Interviewer: A phenylalanine on a strand marks this site on the GntR family transcriptional regulator from Anaerofustis, and the binder is an antibody Fv.

The target sequence is: MGWEFKSDRPIYLQLASYIERDILKGKYKAADKLASVREFASIANVNPNTVQKAFSELEKNNIVFSSRTSGRFVTEDENVIKERRKLLAREYVDDFLLKMREIGFNDEDIISVIKEAVGGKKDE

The starting design is: VH: EVQLVQSGAEVKKPGSSVKVSCKASGGSISSYAISWVRQAPGQGLEWMGVILPSKGLLDYAQKFQGRVTITADESTSTAYMELSSLRSEDTAVYYCARREPGFGPSPFDYWGQGTLVTVSS VL: NFMLTQPHSVSESPGKTVTISCTRSSGSISSSYVQWYQQRPGSAPTTVIYRDNKRPSGVPDRFSGSIDSSSNSASLTISGLKTEDEADYYCQSNIQQTPATVFGGGTKLTVL

Structure prediction before any mutation:
């Protein structure tokens, strides 16, 4: 299935997030050429202008660059990709910790929940 | 160990074209960004453009857009730079230079020996 | 697009220290890595500093690089100058982490 877009946020920001996640998980490697605006518009079933805005967001983060002659590419710098992944991971952890603390979990309980979830089995 | 070996010096007339070759020994060029850099007599280094064949990357400096064509033949491990509509100010040594792949904007660690192109009537 | 401005020439005596500046005209010097090249007459350039302040294998530790965000510049510093250091020096950076490359105008170092 293709990408699904929610009505509570601009579509171009959601599209940029989906493309970035594909880069961070390795679907696109360093220096890989991205599909064109028209191709992404077809895949995502969105206006080409929305895709252009999404690319502009990715360029602001330095994870994508444009060549005047040959289109758009994932950054050549693998360290940029690695640091973006770390940043996103920290954001997820921070949001998780906030939510767990709001329902009364302390740090030791949080660690126990994570160990159980990651292990998939009871810890002895 | 990569060596970049360029074609020999050329003398050209104004209005003609020149095509300089850059052959990589000891490896393929398909995985590497090959840039072309020129240096007029007594002048500094001037970047002209880049090709990275395996990724389909091709980019030209704005000054040379429309006059420069950079290509690669992966079967012979050779990159080419063609400059058209030559003028006397195009007299320069033309270098090919290579970066390590996958490191973003990396230094040029491998340079060809340079090719002198003289444009005179 | 931006320019990288270097002094046209610098000179200093053997054993002394020289600093060659590289000032970026627009945008932050810190937005991209700065490389430094040495070029002797009749030869292709060779890298002496990459990624702002790192030395390739075989480059003496008397070569160092630095960034000064307040003056929007990079610097190449050569201590303990030797006559063999006499060469042209170029700084280089890229547009926004792209392969599009800008060289400085070059600095002729004379060791008297």

How do they meet?

Designer: Every structure and binding outcome here comes from computation, not measurement. With each chain numbered sequentially, that residue is the target's Phe65, and VH Leu57, VL Thr98 and VL Pro99 rest against it. CDR-H2 also reaches the target's Ala31, Asp32, Ser67, Thr69, Ser70 and Phe73.

Interviewer: In CDR-L3, VL Gln96 grazes the target's Asn62. Is Q96I favourable or unfavourable?

Designer: Unfavourable, by prediction. No reliable pose emerges, so the contacts offer no explanation.

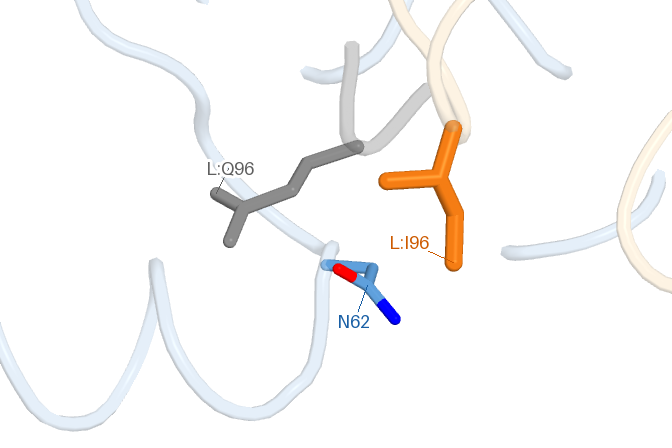
VL Q96I is shown beside target Asn62, with the old side chain gray, the new one orange and target residues blue. Dashes in these pictures mark polar contacts in a single prediction; the text follows the consensus of the predictions, so the two can differ.

Interviewer: VH Lys55, in CDR-H2, lies against the target's Ala31 and forms a salt bridge with Asp32. Should K55R bind worse than the running best?

Designer: Yes, it is expected to. Arginine keeps the charge, so its broader tip may be the difficulty, though its placement is uncertain.

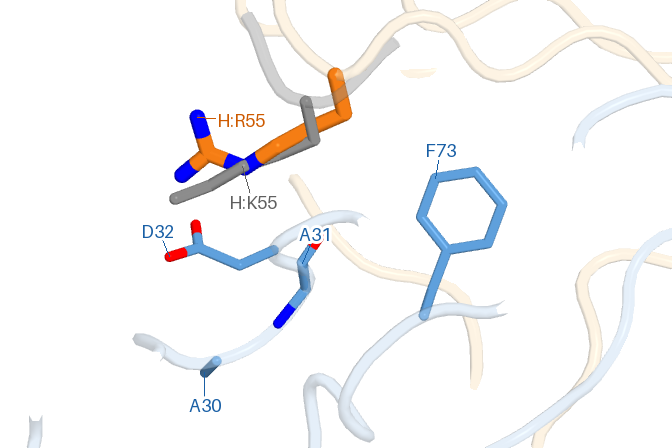
VH K55R is shown with target Ala30, Ala31, Asp32 and Phe73.

Interviewer: VH Leu58 touches the target's Thr69, and its backbone hydrogen-bonds to Ser67 and Ser70. Does L58I lose affinity?

Designer: Yes, predicted affinity falls. The pose is unresolved, but branching closer to the backbone might disturb those bonds.

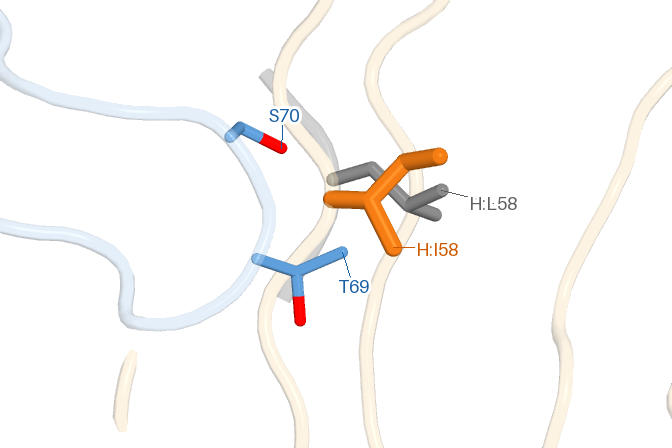
VH L58I is shown with target Thr69 and Ser70.

Interviewer: VH Asp59 sits against the target's Ser67. Does D59Y outperform the running best?

Designer: No, it is predicted to underperform. There is no dependable structure, though a large ring may fit poorly where a short polar group sits.

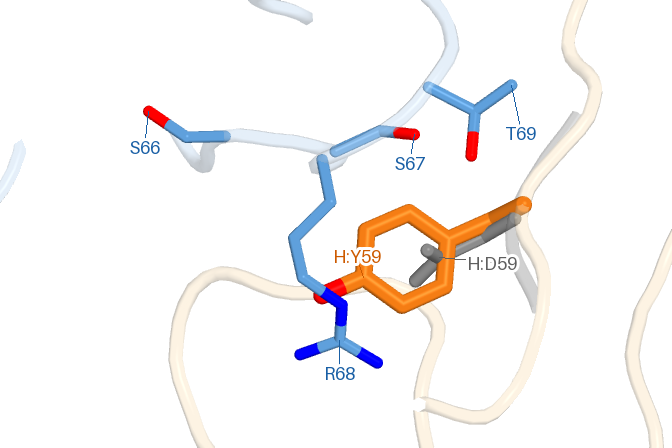
VH D59Y is laid onto the earlier pose near target Ser67, Arg68 and Thr69.

Interviewer: VH Leu57 nestles against the target's Phe65 and Phe73. What does L57F do to the strength of the complex?

Designer: It weakens the modelled complex, so the start remains the running best. The geometry is uncertain, but the two target rings may leave too little room for another.

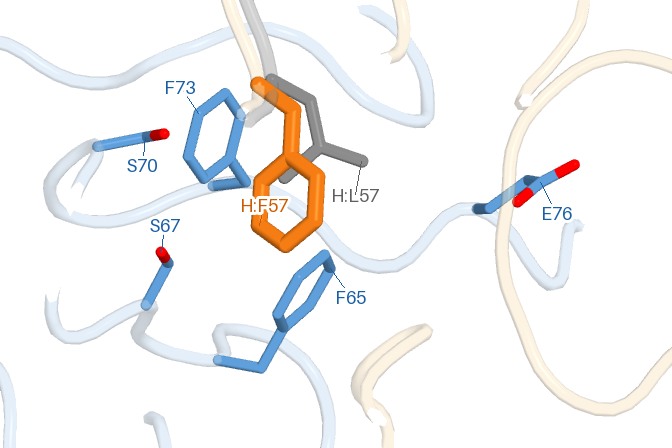
VH L57F is shown with target Phe65, Phe73 and their neighbours.

Interviewer: VL Gln97, in CDR-L3, brushes the target's Phe65, Thr75, Asp77 and Val80. Is Q97G favourable or unfavourable?

Designer: Strongly favourable in the prediction, and this design becomes the running best. The backbone of VL Gly97 hydrogen-bonds to the target's Thr75 and to the backbone of Glu76, while VL Tyr33 gains a hydrogen bond to the target's Asn79. Glycine is flexible and has no side chain, which probably lets the loop settle close enough to bond through its main chain.

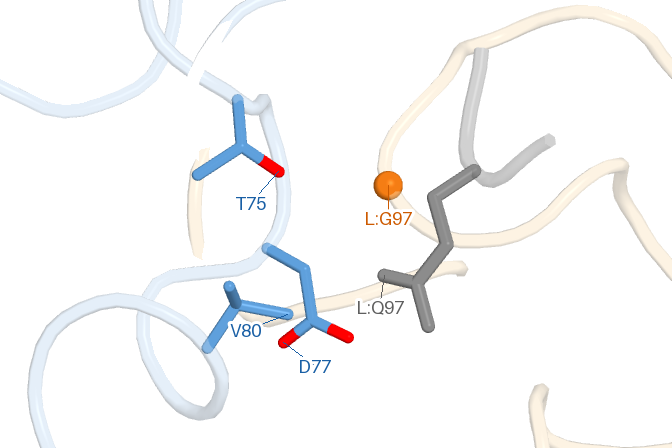
VL Q97G is shown with target Thr75, Asp77 and Val80.

Interviewer: On this background VL Gln96 hydrogen-bonds to the target's Asn62. Should Q96I bind worse here?

Designer: Yes, it is predicted to bind far worse, with no trustworthy pose. Isoleucine cannot make that bond, which may matter when nothing else compensates.

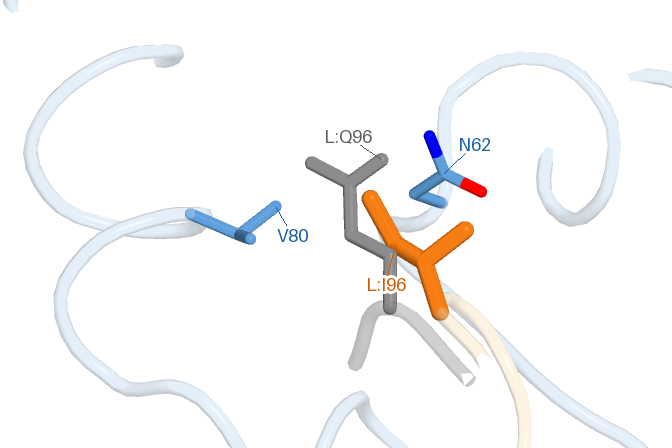
VL Q96I is laid onto the earlier pose near target Asn62 and Val80.

Interviewer: VH Leu52, in CDR-H2, only skims the target's Ala31. Does L52M lose affinity?

Designer: No, computed affinity is about the same, and the running best keeps leucine. Methionine just reaches the target's Glu76, suggesting that one marginal contact replaces another.

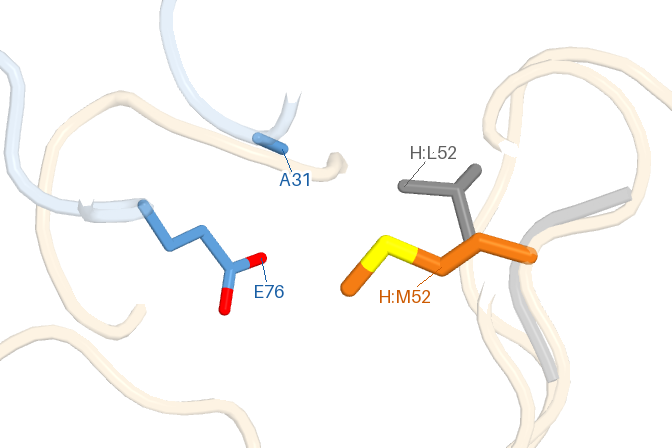
VH L52M is shown with target Ala31 and Glu76.

Interviewer: VH Gly56 lightly touches the target's Ser70 and Phe73, and VH Asp59 rests on its Ser67. Does G56F with D59Q outperform the running best?

Designer: No, predicted binding is much poorer, and the pose is unclear. Added bulk may distort CDR-H2, but neither replacement can be blamed separately.

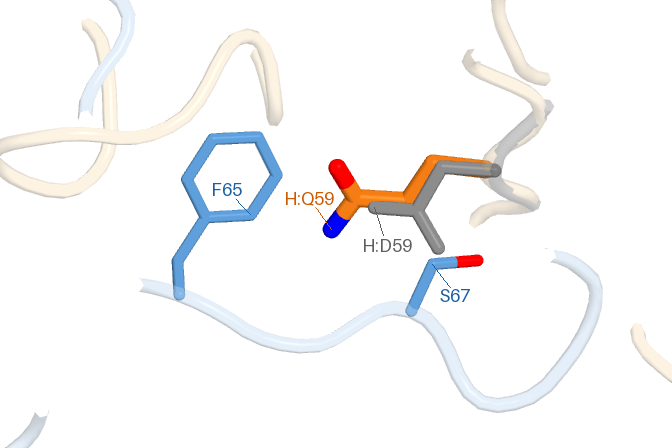
VH D59Q is laid onto the earlier pose near target Phe65 and Ser67.

Interviewer: VH Lys55 still meets the target's Ala31 and pairs with Asp32. What does K55R do to the complex now?

Designer: It weakens it greatly in the model. Yet arginine keeps the salt bridge and lies against both residues, so the contacts do not explain the loss.

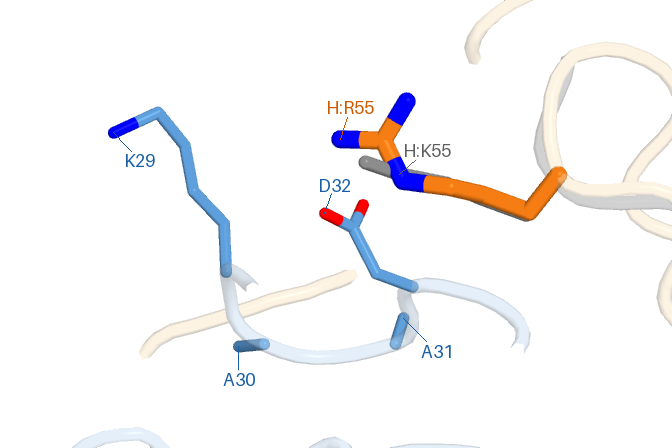
VH K55R is shown with target Lys29, Ala30, Ala31 and Asp32.

Interviewer: Take VH K55A with VH L57I, changing that same lysine and the leucine against the target's Phe65 and Phe73. Favourable or unfavourable?

Designer: Very unfavourable, as computed, and without a settled pose. Alanine cannot form the salt bridge and isoleucine changes the shape offered to the rings, so either or both could be responsible.

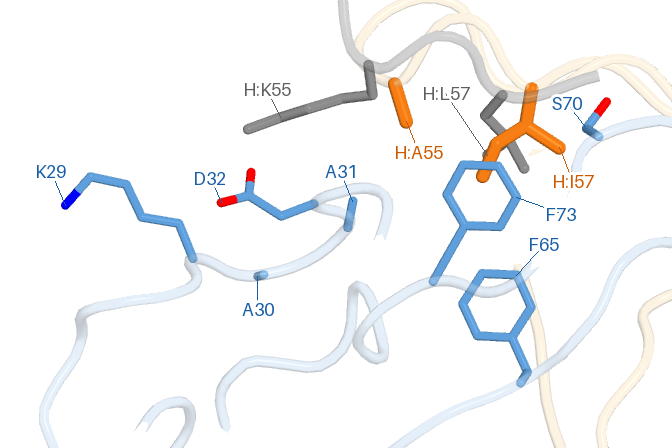
VH K55A and L57I are shown with target residues including Ala31, Asp32, Phe65 and Phe73.

Interviewer: Should VH L57D, on its own at that aromatic contact, bind worse than the running best?

Designer: Yes, far worse is the expectation. Its position is uncertain, but burying a charge against two hydrophobic rings is likely to be costly.

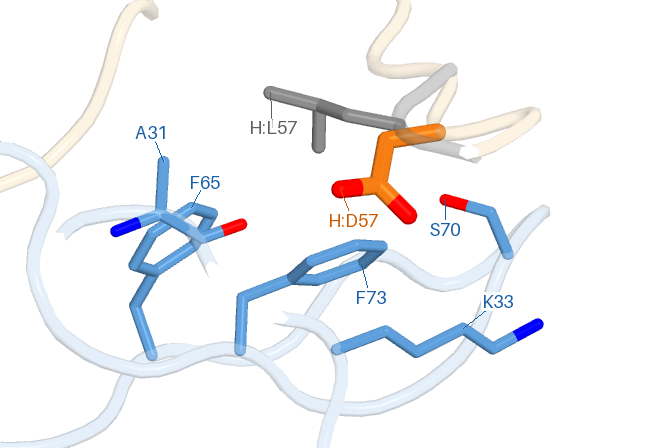
VH L57D is laid onto the earlier pose near target Lys33, Phe65 and Phe73.

Interviewer: Does VH L57W, replacing the leucine at the same two rings, lose affinity?

Designer: Yes, predicted affinity drops sharply, again with no reliable pose. Together with the phenylalanine and aspartate designs, this suggests that the position needs leucine's size as well as its hydrophobic character.

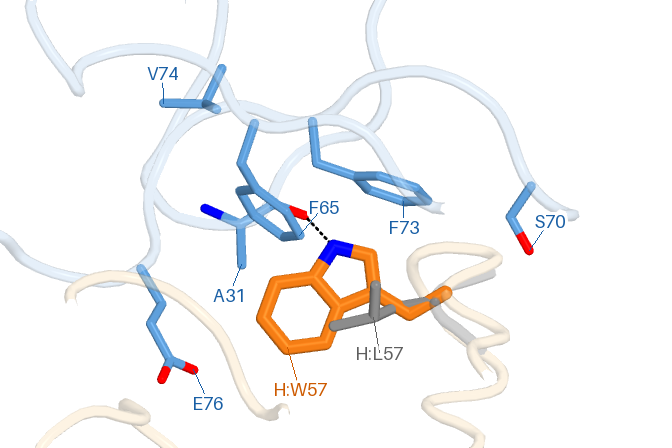
VH L57W is shown with target Phe65, Phe73 and surrounding residues.

Interviewer: VH Arg99, in CDR-H3, forms a salt bridge with the target's Glu76, and VL Pro99 leans on its Phe65. Does VH R99Y with VL P99Q outperform the running best?

Designer: No, it falls far short in predicted binding. The arrangement is unresolved. The design gives up both a charge partner and a rigid nonpolar contact, and their costs cannot be separated.

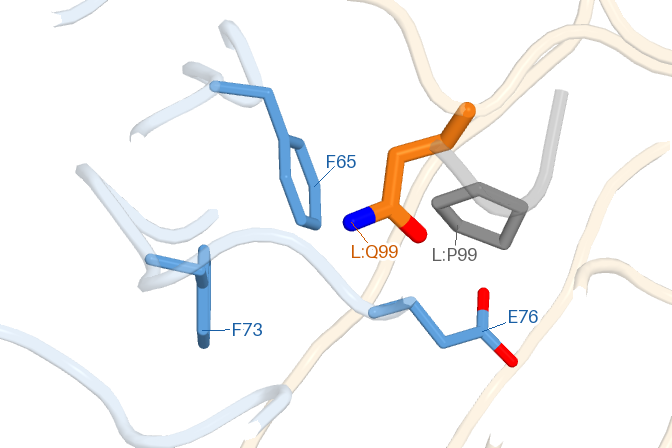
VL P99Q is laid onto the earlier pose near target Phe65, Phe73 and Glu76.

Interviewer: VH Ala33, in CDR-H1, has no steady contact, while VL Gln96 hydrogen-bonds to the target's Asn62. What does VH A33F with VL Q96I do to the complex?

Designer: It strengthens the modelled complex, and both replacements enter the running best. VH Phe33 lies against the target's Glu76, and VL Ile96 against its Asn62 and Val80. New hydrogen bonds run from VH Gln62 to the target's Arg68 and from the VH Gly102 backbone to its Glu76.

Since Q96I alone fares far worse on the same background, adding A33F makes the difference, perhaps by filling space that alanine leaves empty. Whether the isoleucine then helps is unknown, because no design carries A33F without it.

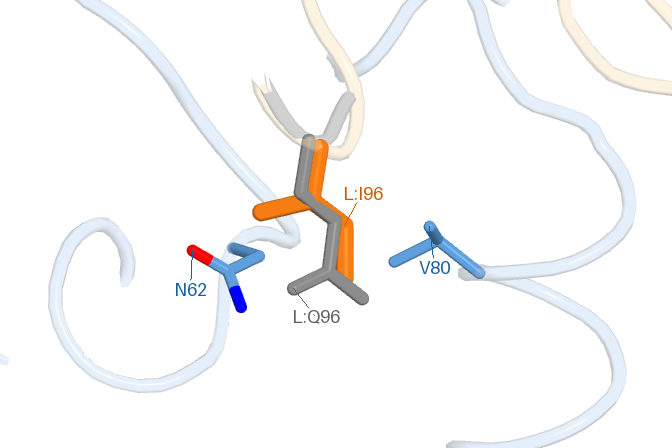
VL Q96I is shown with target Asn62 and Val80.

Interviewer: VH Phe103, in CDR-H3, rests on the target's Glu78. Is F103K favourable or unfavourable?

Designer: Favourable, by prediction, and it is carried forward. Lysine only grazes the target's Asp77, Glu78 and Asn79, and the bond from VH Gly102 to the target's Glu76 disappears. The contacts alone do not explain the gain, but a positive charge plausibly suits this acidic stretch even without a salt bridge.

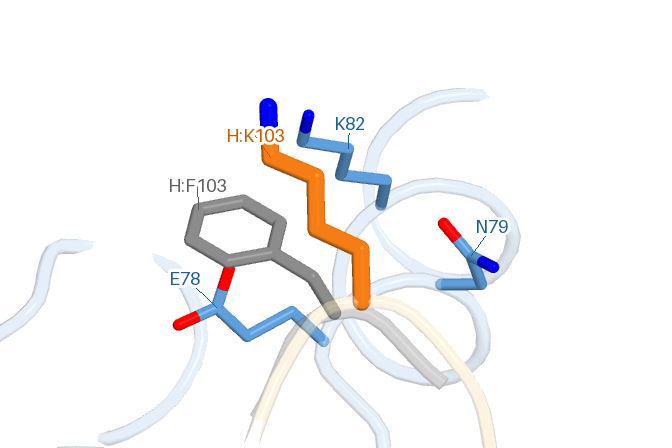
VH F103K is shown with target Glu78, Asn79 and Lys82.

Interviewer: VH Gly102 brushes the target's Glu76, Asp77 and Glu78, and the VH Gly104 backbone hydrogen-bonds to that aspartate. Should G102Y with G104R bind worse than the running best?

Designer: Yes, it is expected to, and neither is kept. VH Tyr102 contacts the target's Ala30, Ala31 and Glu78 and makes backbone hydrogen bonds with Glu76 and Glu78. VH Arg104, however, loses the bond to the target's Asp77 and only skims it and Asn79. That loss, or reduced loop flexibility, may outweigh the added contacts, though neither replacement is isolated.

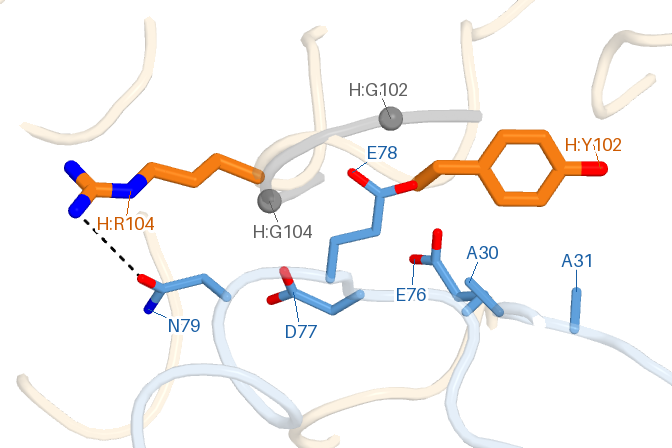
VH G102Y and G104R are shown with target Ala30, Ala31 and Glu76 through Asn79.

Interviewer: Which design is best overall?

Designer: The one carrying VH A33F and F103K with VL Q96I and Q97G. It is predicted to bind far better than the start, and its interface is modelled with confidence.

Its sequence is: VH: EVQLVQSGAEVKKPGSSVKVSCKASGGSISSYFISWVRQAPGQGLEWMGVILPSKGLLDYAQKFQGRVTITADESTSTAYMELSSLRSEDTAVYYCARREPGKGPSPFDYWGQGTLVTVSS VL: NFMLTQPHSVSESPGKTVTISCTRSSGSISSSYVQWYQQRPGSAPTTVIYRDNKRPSGVPDRFSGSIDSSSNSASLTISGLKTEDEADYYCQSNIIGTPATVFGGGTKLTVL

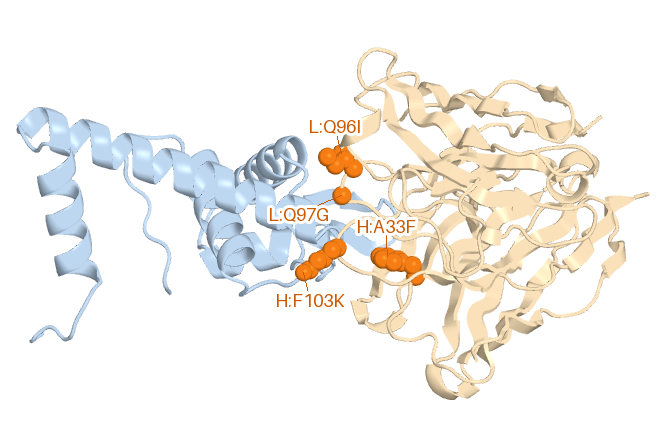
The whole final complex is shown with the target pale blue, the binder pale orange and side chains that differ from the start as orange spheres.

Interviewer: What does this target want from a binder?

Designer: The predictions favour a compact hydrophobic fit at the target's Phe65 and Phe73, with VH Leu57 against both and VL Thr98 and Pro99 against the first. They favour VH Lys55 opposite the target's Asp32, and VH Leu58 and Asp59 along its Ser67 to Ser70 segment.

Around the target's Thr75 to Glu78, they favour backbone hydrogen bonds from VL Gly97 and VH Gly104, an aromatic ring at VH Phe33, and positive charge from VH Arg99 and Lys103. Isoleucine at VL position 96 does well only alongside VH Phe33.

They argue against aromatic or acidic residues at VH position 57, against added bulk at VH positions 56 and 59 together, and against replacing both CDR-H3 glycines with large residues. Even replacements that look conservative, such as VH K55R and L58I, cost predicted affinity.